# Antibody Fv mutations against a DsrE/DsrF-like family protein

Target, a DsrE/DsrF-like family protein from Bacillota: MKVIYHIDETDRWPLVLGNVKNMNAYYKEAKENCMIEVLANSAAVEGYALSSPEHETAMKTLSEEGIRFAACGNALKGTGLTKADIFDFVTVVPAGVVELAERQAEGYAYIRP

Starting Fv, with heavy chain (HC) and light chain (LC) each numbered sequentially: VH: EVQLVESGGGLVQPGKSLKLSCEASGFTFSYYSMHWVRQAPGRGLESVAYIDKSGSTIKYADAVKGRFTVSRDNAKNLLFLQMNILKSEDTAMYYCARMSADDAYWGQGTMVTVSS VL: DIQMTQSPSSLPASLGDRVTINCQASQDLNQVLNWYQQKPGKAPKLLIYYLNDLKDGVPSRFSGSGSGRDSSFTISSLESEDIGSYYCQQALSDPYTFGPGTKLEIK

Backbone model:
């Protein structure tokens, strides 16, 4: 199973992380492989900032369990953030919509909670 | 270590005003949303106010809308609660809290008693 | 606002008992539910976040479970230091809301 979650509003982070945690636990119990990515664009990239650490513990725990966290590079630039300003486990992709489209072309299911 | 110290509580008459303060230390205050939570004697916990890290997003419990104002001074590591038109049902211990979906730190509270 | 209910409101129990407290939300919380302990005269303390993750230093006799709108908090073997009040809290959206509490007492 391959899944990409899309978040574009900062206040949706608790919901997205709760959903990712639930899905990850489901496939681990079922002993099935599940590749999960979370892509943030627009204002939601601020949830990855060192200056917004409120969700860092949950994200780091999930990252250590194999969840990929990705940030839209254009959105980071638009919010004045660089790779140095965000959590070290976050991957920067050049354009969030291209990441979303390419993962779906590879057979990822798309979820925007 | 994270510390939150509330002050400004006391005895006040109905219809009067009181301003609570909370001094934060041990963390970068401007990085965190902050909350006021109250507890009437012998009762449960009730969220009163929320303010985001920049002060641009503010939420209130219905019971205090229009009467209470939350604010923050990030340069001084201070959170405030201005309480106007106090009622007897506002009698409670008021806690300053740094809360998120996965973490919480609370002060020891300051008591507000509204009585004639 | 998301309404939270909690049962029972008072729970007398003996040392060593398995204790369960139930919580219901007015909508699906997608696991974004926390449990707090408040000992008499003290500020509340977060024990469990995201339904079933224990905060560092919280004893393993505490656990959480649930699905959808329903959750429960369990102490597998009650100890005397566990006396106090327990609150569920939704942390899905601001303002956060708490259940009305459960007072846990030794018989």
């Amino acid at each position: 199973m391959k899944v990409i979650y899309h978040i574009d509003e900062t206040d949706r982070w608790p919901l997205v992380l709760g959903n990712v945690k639930n899905m990850n636990a489901y496939y681990k119990e079922a002993k099935e492989n599940c590749m999960i990515e979370v892509l943030a664009n627009s204002a939601a990239v601020e949830g990855y900032a060192l200056s917004s650490p409120e969700h860092e513990t949950a994200m780091k725990t999930l990252s250590e369990e194999g969840i990929r966290f990705a940030a839209c590079g254009n959105a980071l630039k638009g919010t004045g953030l660089t790779k140095a300003d965000i959590f070290d486990f976050v991957t920067v992709v050049p354009a969030g919509v291209v990441e979303l489209a390419e993962r779906q072309a590879e057979g990822y299911a798309y979820i925007r909670p | 270590e994270v510390q939150l110290v509330e002050s400004g509580g006391g005895l006040v008459q109905p219809g009067k005003s009181l301003k609570l303060s909370c001094e934060a230390s041990g963390f970068t205050f401007s990085y965190y949303s902050m909350h006021w939570v109250r507890q009437a004697p012998g009762r449960g916990l009730e969220s009163v106010a929320y303010i985001d890290k920049s002060g641009s997003t503010i939420k209130y419990a219905d019971a205090v809308k229009g009467r209470f104002t939350v604010s923050r001074d990030n340069a001084k590591n201070l959170l405030f609660l201005q309480m106007n038109i106090l009622k007897s049902e506002d009698t409670a211990m008021y806690y300053c809290a740094r809360m998120s979906a996965d973490d919480a730190y609370w002060g020891q509270g300051t008591m507000v008693t509204v009585s004639s | 606002d998301i309404q939270m209910t909690q049962s029972p409101s008072s729970l007398p129990a003996s040392l060593g008992d398995r204790v369960t407290i139930n919580c219901q939300a007015s909508q699906d919380l997608n696991q974004v539910l926390n449990w707090y302990q408040q000992k008499p005269g003290k500020a509340p303390k977060l024990l469990i976040y995201y339904l079933n993750d224990l905060k560092d230093g919280v004893p393993s006799r505490f656990s959480g479970s649930g699905s959808g709108r329903d959750s429960s908090f369990t102490i597998s073997s009650l100890e005397s230091e566990d006396i106090g009040s327990y609150y569920c809290q939704q942390a899905l959206s601001d303002p956060y809301t708490f259940g009305p509490g459960t007072k846990l007492e030794i018989k």

All structures here were computed, and each change in binding is a model's prediction about the interface, not a measurement.

## Trial 1: HC D102Y

HC D102Y replaced a CDR-H3 aspartate that hydrogen-bonded to the backbone of target Ala58. The variant was predicted to bind much more weakly than the starting design, which remained the baseline. The model could not place it on the target with confidence. Ala58 lies near the start of a helix, where exposed backbone NH groups welcome a carboxylate, and a bulky, neutral ring was probably a poor substitute.

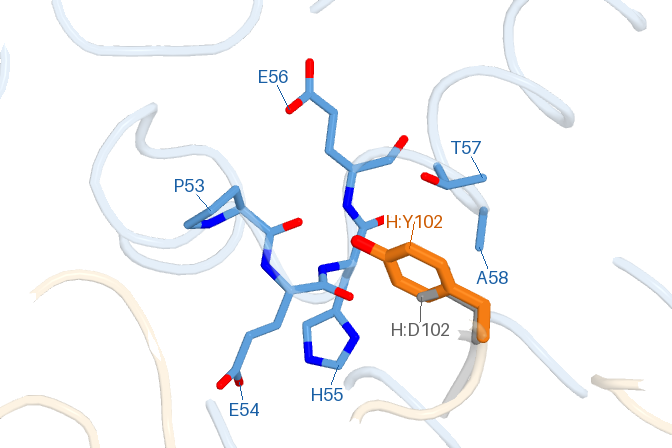
HC D102Y, laid onto the earlier pose beside target Pro53 to Ala58, with the old side chain gray, the new one orange and the target blue. Only one of the repeated predictions is pictured each time, with dashes for its possible hydrogen bonds; some don't hold up in repeat predictions, and the text doesn't count them.

## Trial 2: HC S33K

In CDR-H1, Ser33 hydrogen-bonded to target Glu54 through both its backbone and its side chain. HC S33K left predicted binding essentially unchanged and was not kept. The lysine lay against Glu54 and formed a salt bridge with it, and HC Ser100 also packed there. However, HC Tyr32 lost its contact with Glu54, and LC Gln31 lost its hydrogen bond to target Asn22. The gains and losses may have cancelled out.

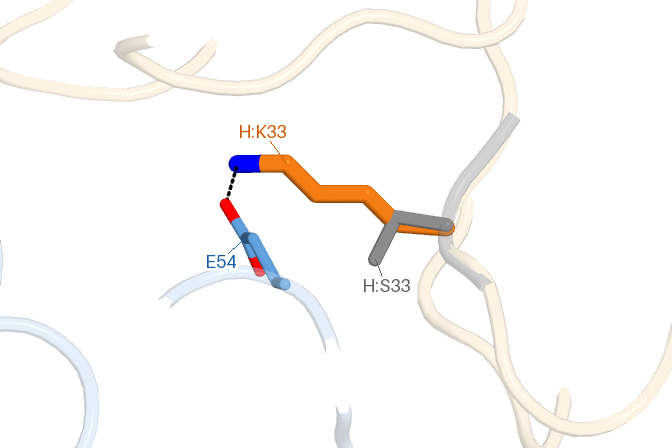
HC S33K beside target Glu54.

## Trial 3: HC D102E, LC N52D and LC P95I

HC D102E lengthened the acid bonded to the target Ala58 backbone. LC N52D changed a CDR-L2 residue hydrogen-bonded to target Lys21, and LC P95I altered a CDR-L3 position with no lasting target contact. Together they were expected to help greatly, and the variant became the baseline.

Glu102 packed against target Glu54, His55 and Thr57, hydrogen-bonding to the Thr57 side chain and the backbone of Thr57 and Ala58. Asp52 formed a salt bridge with Lys21, while Ile95 stayed off the target. The longer acid probably capped the helix better, and the new charge suited the lysine, but their contributions could not be separated.

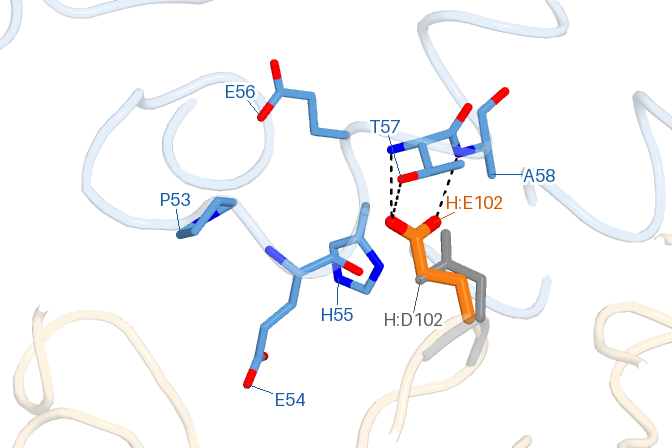
HC D102E with target Pro53 to Ala58.

## Trial 4: HC unchanged, LC A91L

LC A91L enlarged a CDR-L3 residue that only grazed target Pro14. By the model, this variant was far less likely to bind, and it was dropped. Leucine made no better contact with Pro14. HC Glu102 traded its packing on target Glu54 for Ala58, and LC Tyr50 lost target Leu17. The added bulk may have displaced neighbouring loops, though the contacts did not clearly explain so large a penalty.

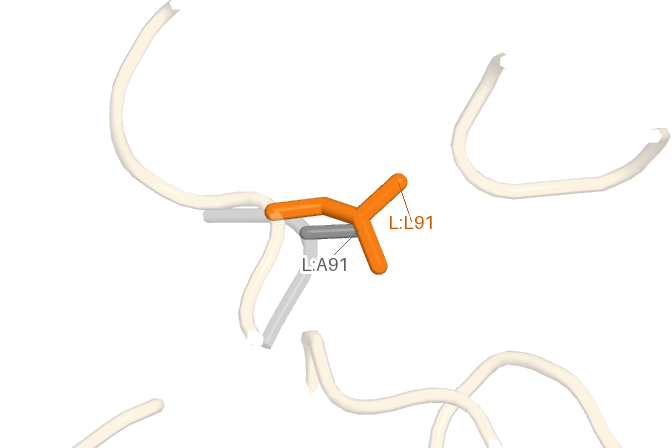
LC A91L, with no target residue close enough to be drawn.

## Trial 5: LC Q31M

Gln31 in CDR-L1 rested against target Asn22 and hydrogen-bonded to it. With LC Q31M, the Fv was predicted to bind more tightly, so the mutation joined the baseline. Methionine gave up the hydrogen bond but packed against both Asn22 and target Lys21. A flexible, nonpolar side chain can lie along the hydrocarbon stem of a lysine, and this was probably worth more than the polar contact.

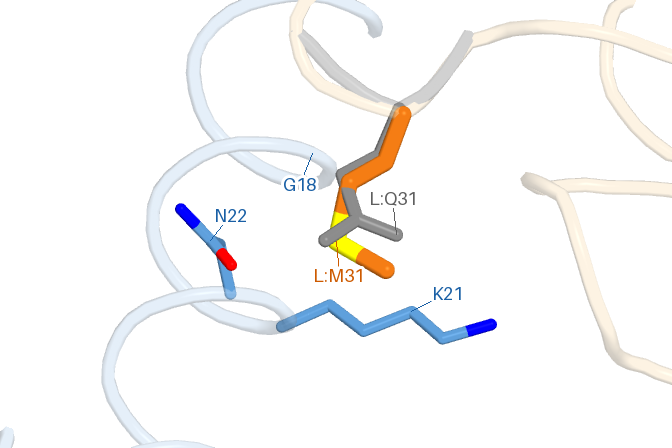
LC Q31M near target Gly18, Lys21 and Asn22.

## Trial 6: LC D53W and LC S93R

LC D53W replaced a CDR-L2 aspartate that formed a salt bridge with target Lys21. LC S93R changed a CDR-L3 serine with no persistent target contact. The pair was expected to help, and both were carried forward.

Trp53 spread across target Lys21, Ala58, Thr61 and Leu62, spanning two helices, while LC Tyr50 stopped packing on Lys21. Arg93 made no stable contact. Covering this largely nonpolar patch while LC Asp52 still paired with the lysine was a plausible source of the gain, although the tryptophan was not tested alone.

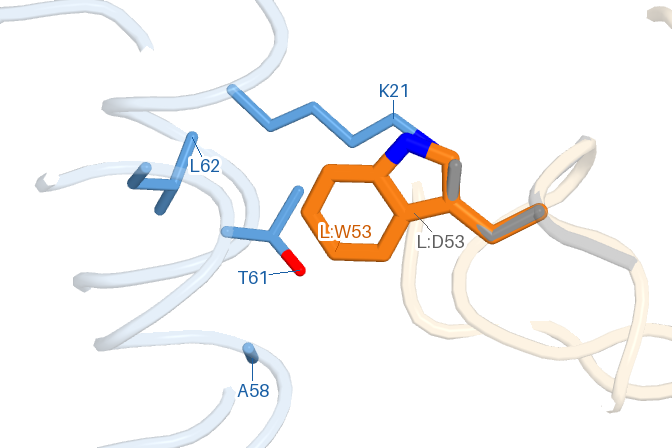
LC D53W with target Lys21, Ala58, Thr61 and Leu62.

## Trial 7: HC E102L

In this baseline, Glu102 packed against target Glu54, His55 and Thr57, and hydrogen-bonded to the Thr57 side chain and the backbone of Glu56 through Ala58. HC E102L was expected to hurt badly and was discarded. Leucine touched His55 and Ala58 but made none of those hydrogen bonds, and LC Tyr50 lost its contact with Ala58. Nonpolar packing apparently could not replace a carboxylate at the helix start.

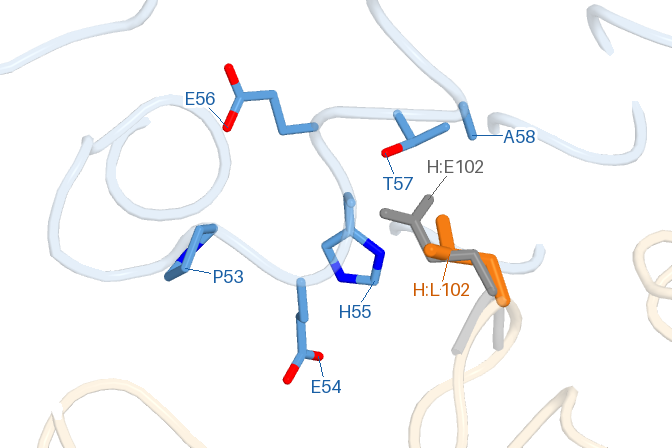
HC E102L beside target Pro53 to Ala58.

## Trial 8: HC E102D, LC D52N and LC R93S

These mutations restored starting residues at the helix-capping HC Glu102, at LC Asp52, which paired with target Lys21, and at LC Arg93, which had no regular target partner. Predicted binding was much weaker, and the baseline stood.

Asp102 touched target Thr57 but hydrogen-bonded only to the Ala58 backbone. Asn52 made a hydrogen bond in place of the salt bridge, and Ser93 stayed clear of the target. HC Ser33 and Ser100 regained hydrogen bonds to target Glu54, which seemingly did not offset the reduced cap and the lost charge pair.

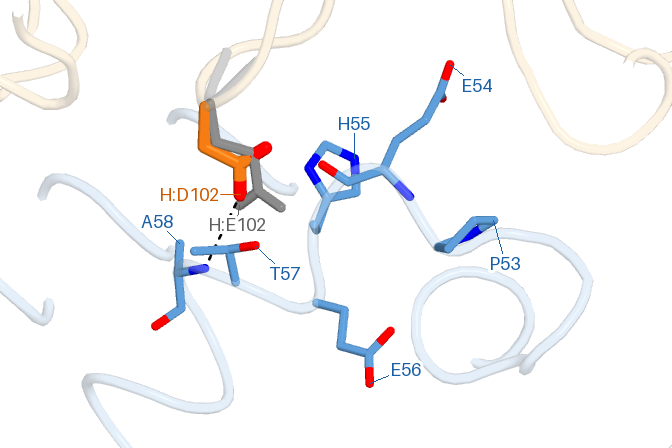
HC E102D with target Pro53 to Ala58.

## Trial 9: LC Y50T and LC D52E

LC Y50T shrank a CDR-L2 residue that packed against target Leu17, Gly18 and Ala58 and bonded to Lys21 through its backbone. LC D52E lengthened the acid paired with Lys21. The model rated the variant far less likely to bind, and neither mutation was retained. No reliable bound arrangement emerged. Glycine leaves room on a helix surface for a flat ring, which threonine may have failed to fill, but the longer acid could also have contributed.

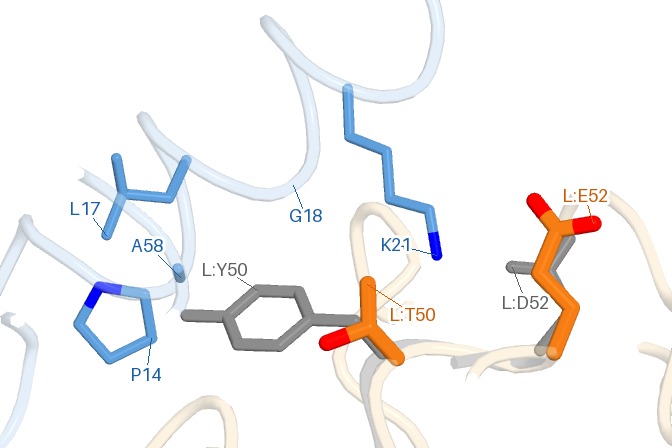
LC Y50T and D52E, laid onto the earlier pose near target Pro14, Leu17, Gly18, Lys21 and Ala58.

## Trial 10: HC E102Y

HC E102Y put an aromatic ring in place of the glutamate bonded to target Glu56 through Ala58. It was predicted to bind far more weakly and was set aside. Tyr102 leaned on target Glu54 and Thr57 without hydrogen-bonding. HC Tyr32 and Ala101 lost their contacts with Glu54 and target Pro14, respectively, and LC Arg93 came close to the like-charged target Arg12. As with leucine, the missing carboxylate was the likeliest cause.

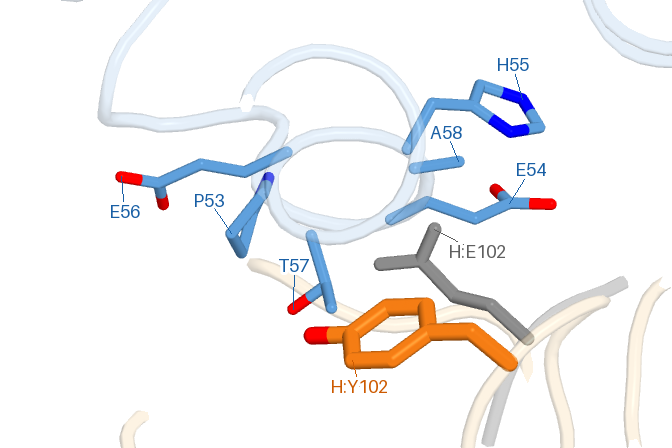
HC E102Y near target Pro53 to Ala58.

## Trial 11: HC E102D and LC W53D

HC E102D shortened the helix-capping acid, and LC W53D removed the ring covering target Lys21, Ala58, Thr61 and Leu62. This combination was expected to hurt, so the baseline was kept. Asp102 packed against target Thr57 and Ala58, hydrogen-bonding only to the latter's backbone. Asp53 recovered its salt bridge with Lys21 but left the rest of the patch. Reduced capping and reduced coverage may both have mattered.

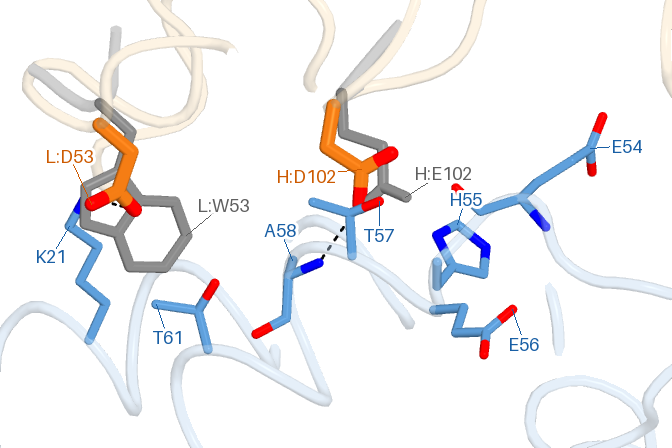
HC E102D and LC W53D with target Lys21, Glu54 to Ala58, and Thr61.

## Trial 12: LC Y49L and LC D52E

LC Y49L changed a framework tyrosine resting on target Thr57, and LC D52E again extended the partner of target Lys21. The model predicted much weaker binding, and the pair was not adopted. Glu52 preserved the salt bridge, but Leu49 no longer held contact with the target, and HC Ala101 lost target Pro14. Losing the ring probably cost some packing, though strain from the longer acid could not be excluded.

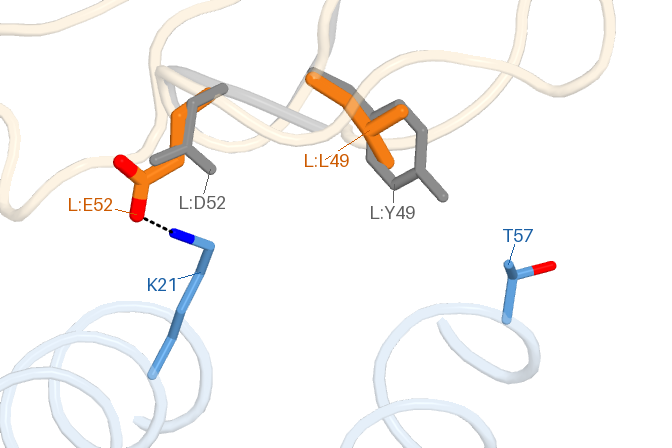
LC D52E and Y49L beside target Lys21 and Thr57.

## Trial 13: LC Y49D

LC Y49D changed only the framework tyrosine that lay against target Thr57. The resulting Fv was less likely to bind, by the model, and did not replace the baseline. Asp49 lost Thr57 and merely brushed target Lys21, forming no salt bridge, while LC Tyr50 picked up packing on that lysine. This suggested that the ring at position 49 was a useful part of the interface despite lying outside the CDRs.

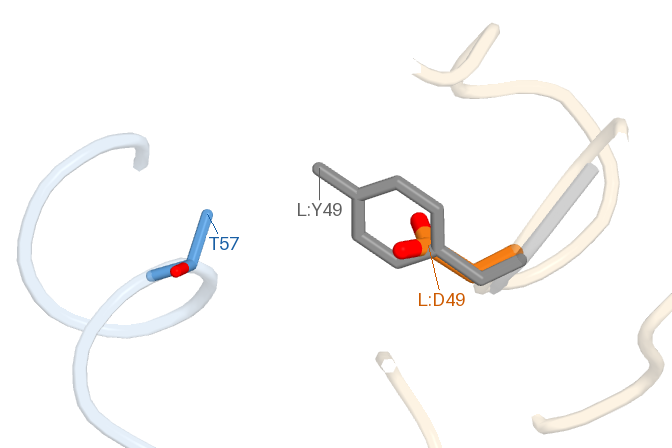
LC Y49D near target Thr57.

## Trial 14: HC S33G

By this stage, Ser33 bonded to target Glu54 only through its backbone. HC S33G made no appreciable difference to predicted binding, and serine was retained. Glycine kept the backbone hydrogen bond, although HC Ala101 lost its packing on target Pro14. Along with the lysine result, this suggested that the serine side chain was dispensable.

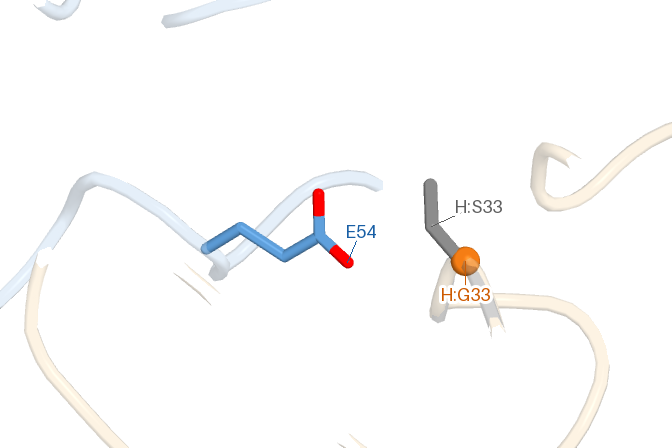
HC S33G beside target Glu54.

## Trial 15: HC Y31F, HC S33N and LC Y50V

HC Y31F removed the hydroxyl from a CDR-H1 ring lying on target Ser51 and Pro53. HC S33N altered the backbone partner of target Glu54, and LC Y50V replaced the ring over target Leu17, Gly18 and Ala58. The combination was expected to hurt severely and was not kept.

Phe31 preserved the tyrosine's contacts, but Asn33 scarcely reached Glu54, and HC Tyr32 and Ser100 lost their packing there. Val50 contacted only target Lys21, keeping its backbone hydrogen bond. Disruption around Glu54 and loss of the LC ring were both plausible causes.

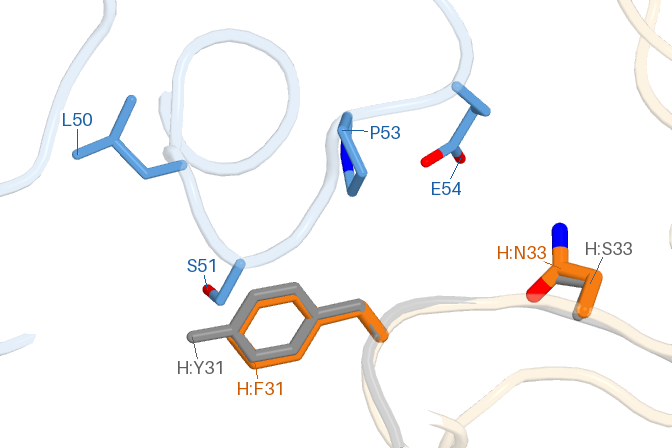
HC Y31F and S33N with target Leu50, Ser51, Pro53 and Glu54.

## The best design

The best design came from trial 6 and carried HC D102E with LC Q31M, N52D, D53W, S93R and P95I. It had a confidently modelled interface and was predicted to bind much more tightly than the starting Fv.

Final sequences: VH: EVQLVESGGGLVQPGKSLKLSCEASGFTFSYYSMHWVRQAPGRGLESVAYIDKSGSTIKYADAVKGRFTVSRDNAKNLLFLQMNILKSEDTAMYYCARMSAEDAYWGQGTMVTVSS VL: DIQMTQSPSSLPASLGDRVTINCQASQDLNMVLNWYQQKPGKAPKLLIYYLDWLKDGVPSRFSGSGSGRDSSFTISSLESEDIGSYYCQQALRDIYTFGPGTKLEIK

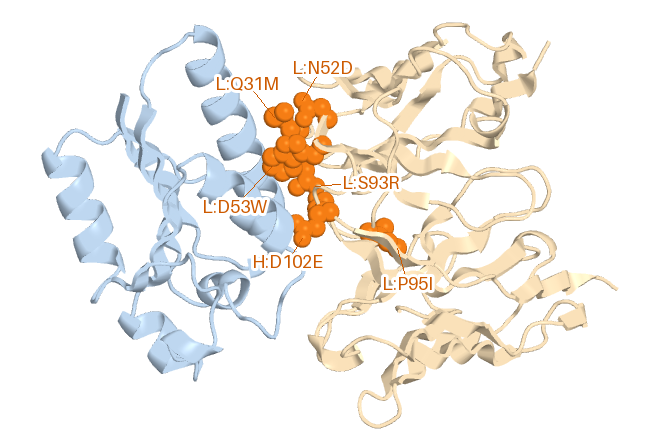
The final complex, with the target pale blue, the binder pale orange and side chains that differ from the start as orange spheres.

## What the target wants from a binder

The predictions most clearly favored glutamate at HC 102, capping the target helix at Glu56 through Ala58. Around target Lys21, they favored methionine at LC 31 and, in combination with other mutations, aspartate at LC 52 for the charge and tryptophan at LC 53 for the patch extending to Leu62. Tyrosines at LC 49 and 50 covered target Thr57 and the Leu17 and Gly18 surface. HC Tyr31, Tyr32 and Lys53 held the target loop from Ser51 to Glu54, while HC 33 tolerated serine, glycine or lysine. LC Arg93 and Ile95 had no demonstrated role.

The predictions argued against leucine or tyrosine at HC 102, leucine at LC 91 and aspartate at LC 49. Variants that shortened the HC 102 acid, shrank LC Tyr50 or lengthened LC Asp52 also fared worse, though always alongside other mutations. Overall, the model favored acids that reached the helix start and Lys21, surrounded by aromatic and nonpolar packing.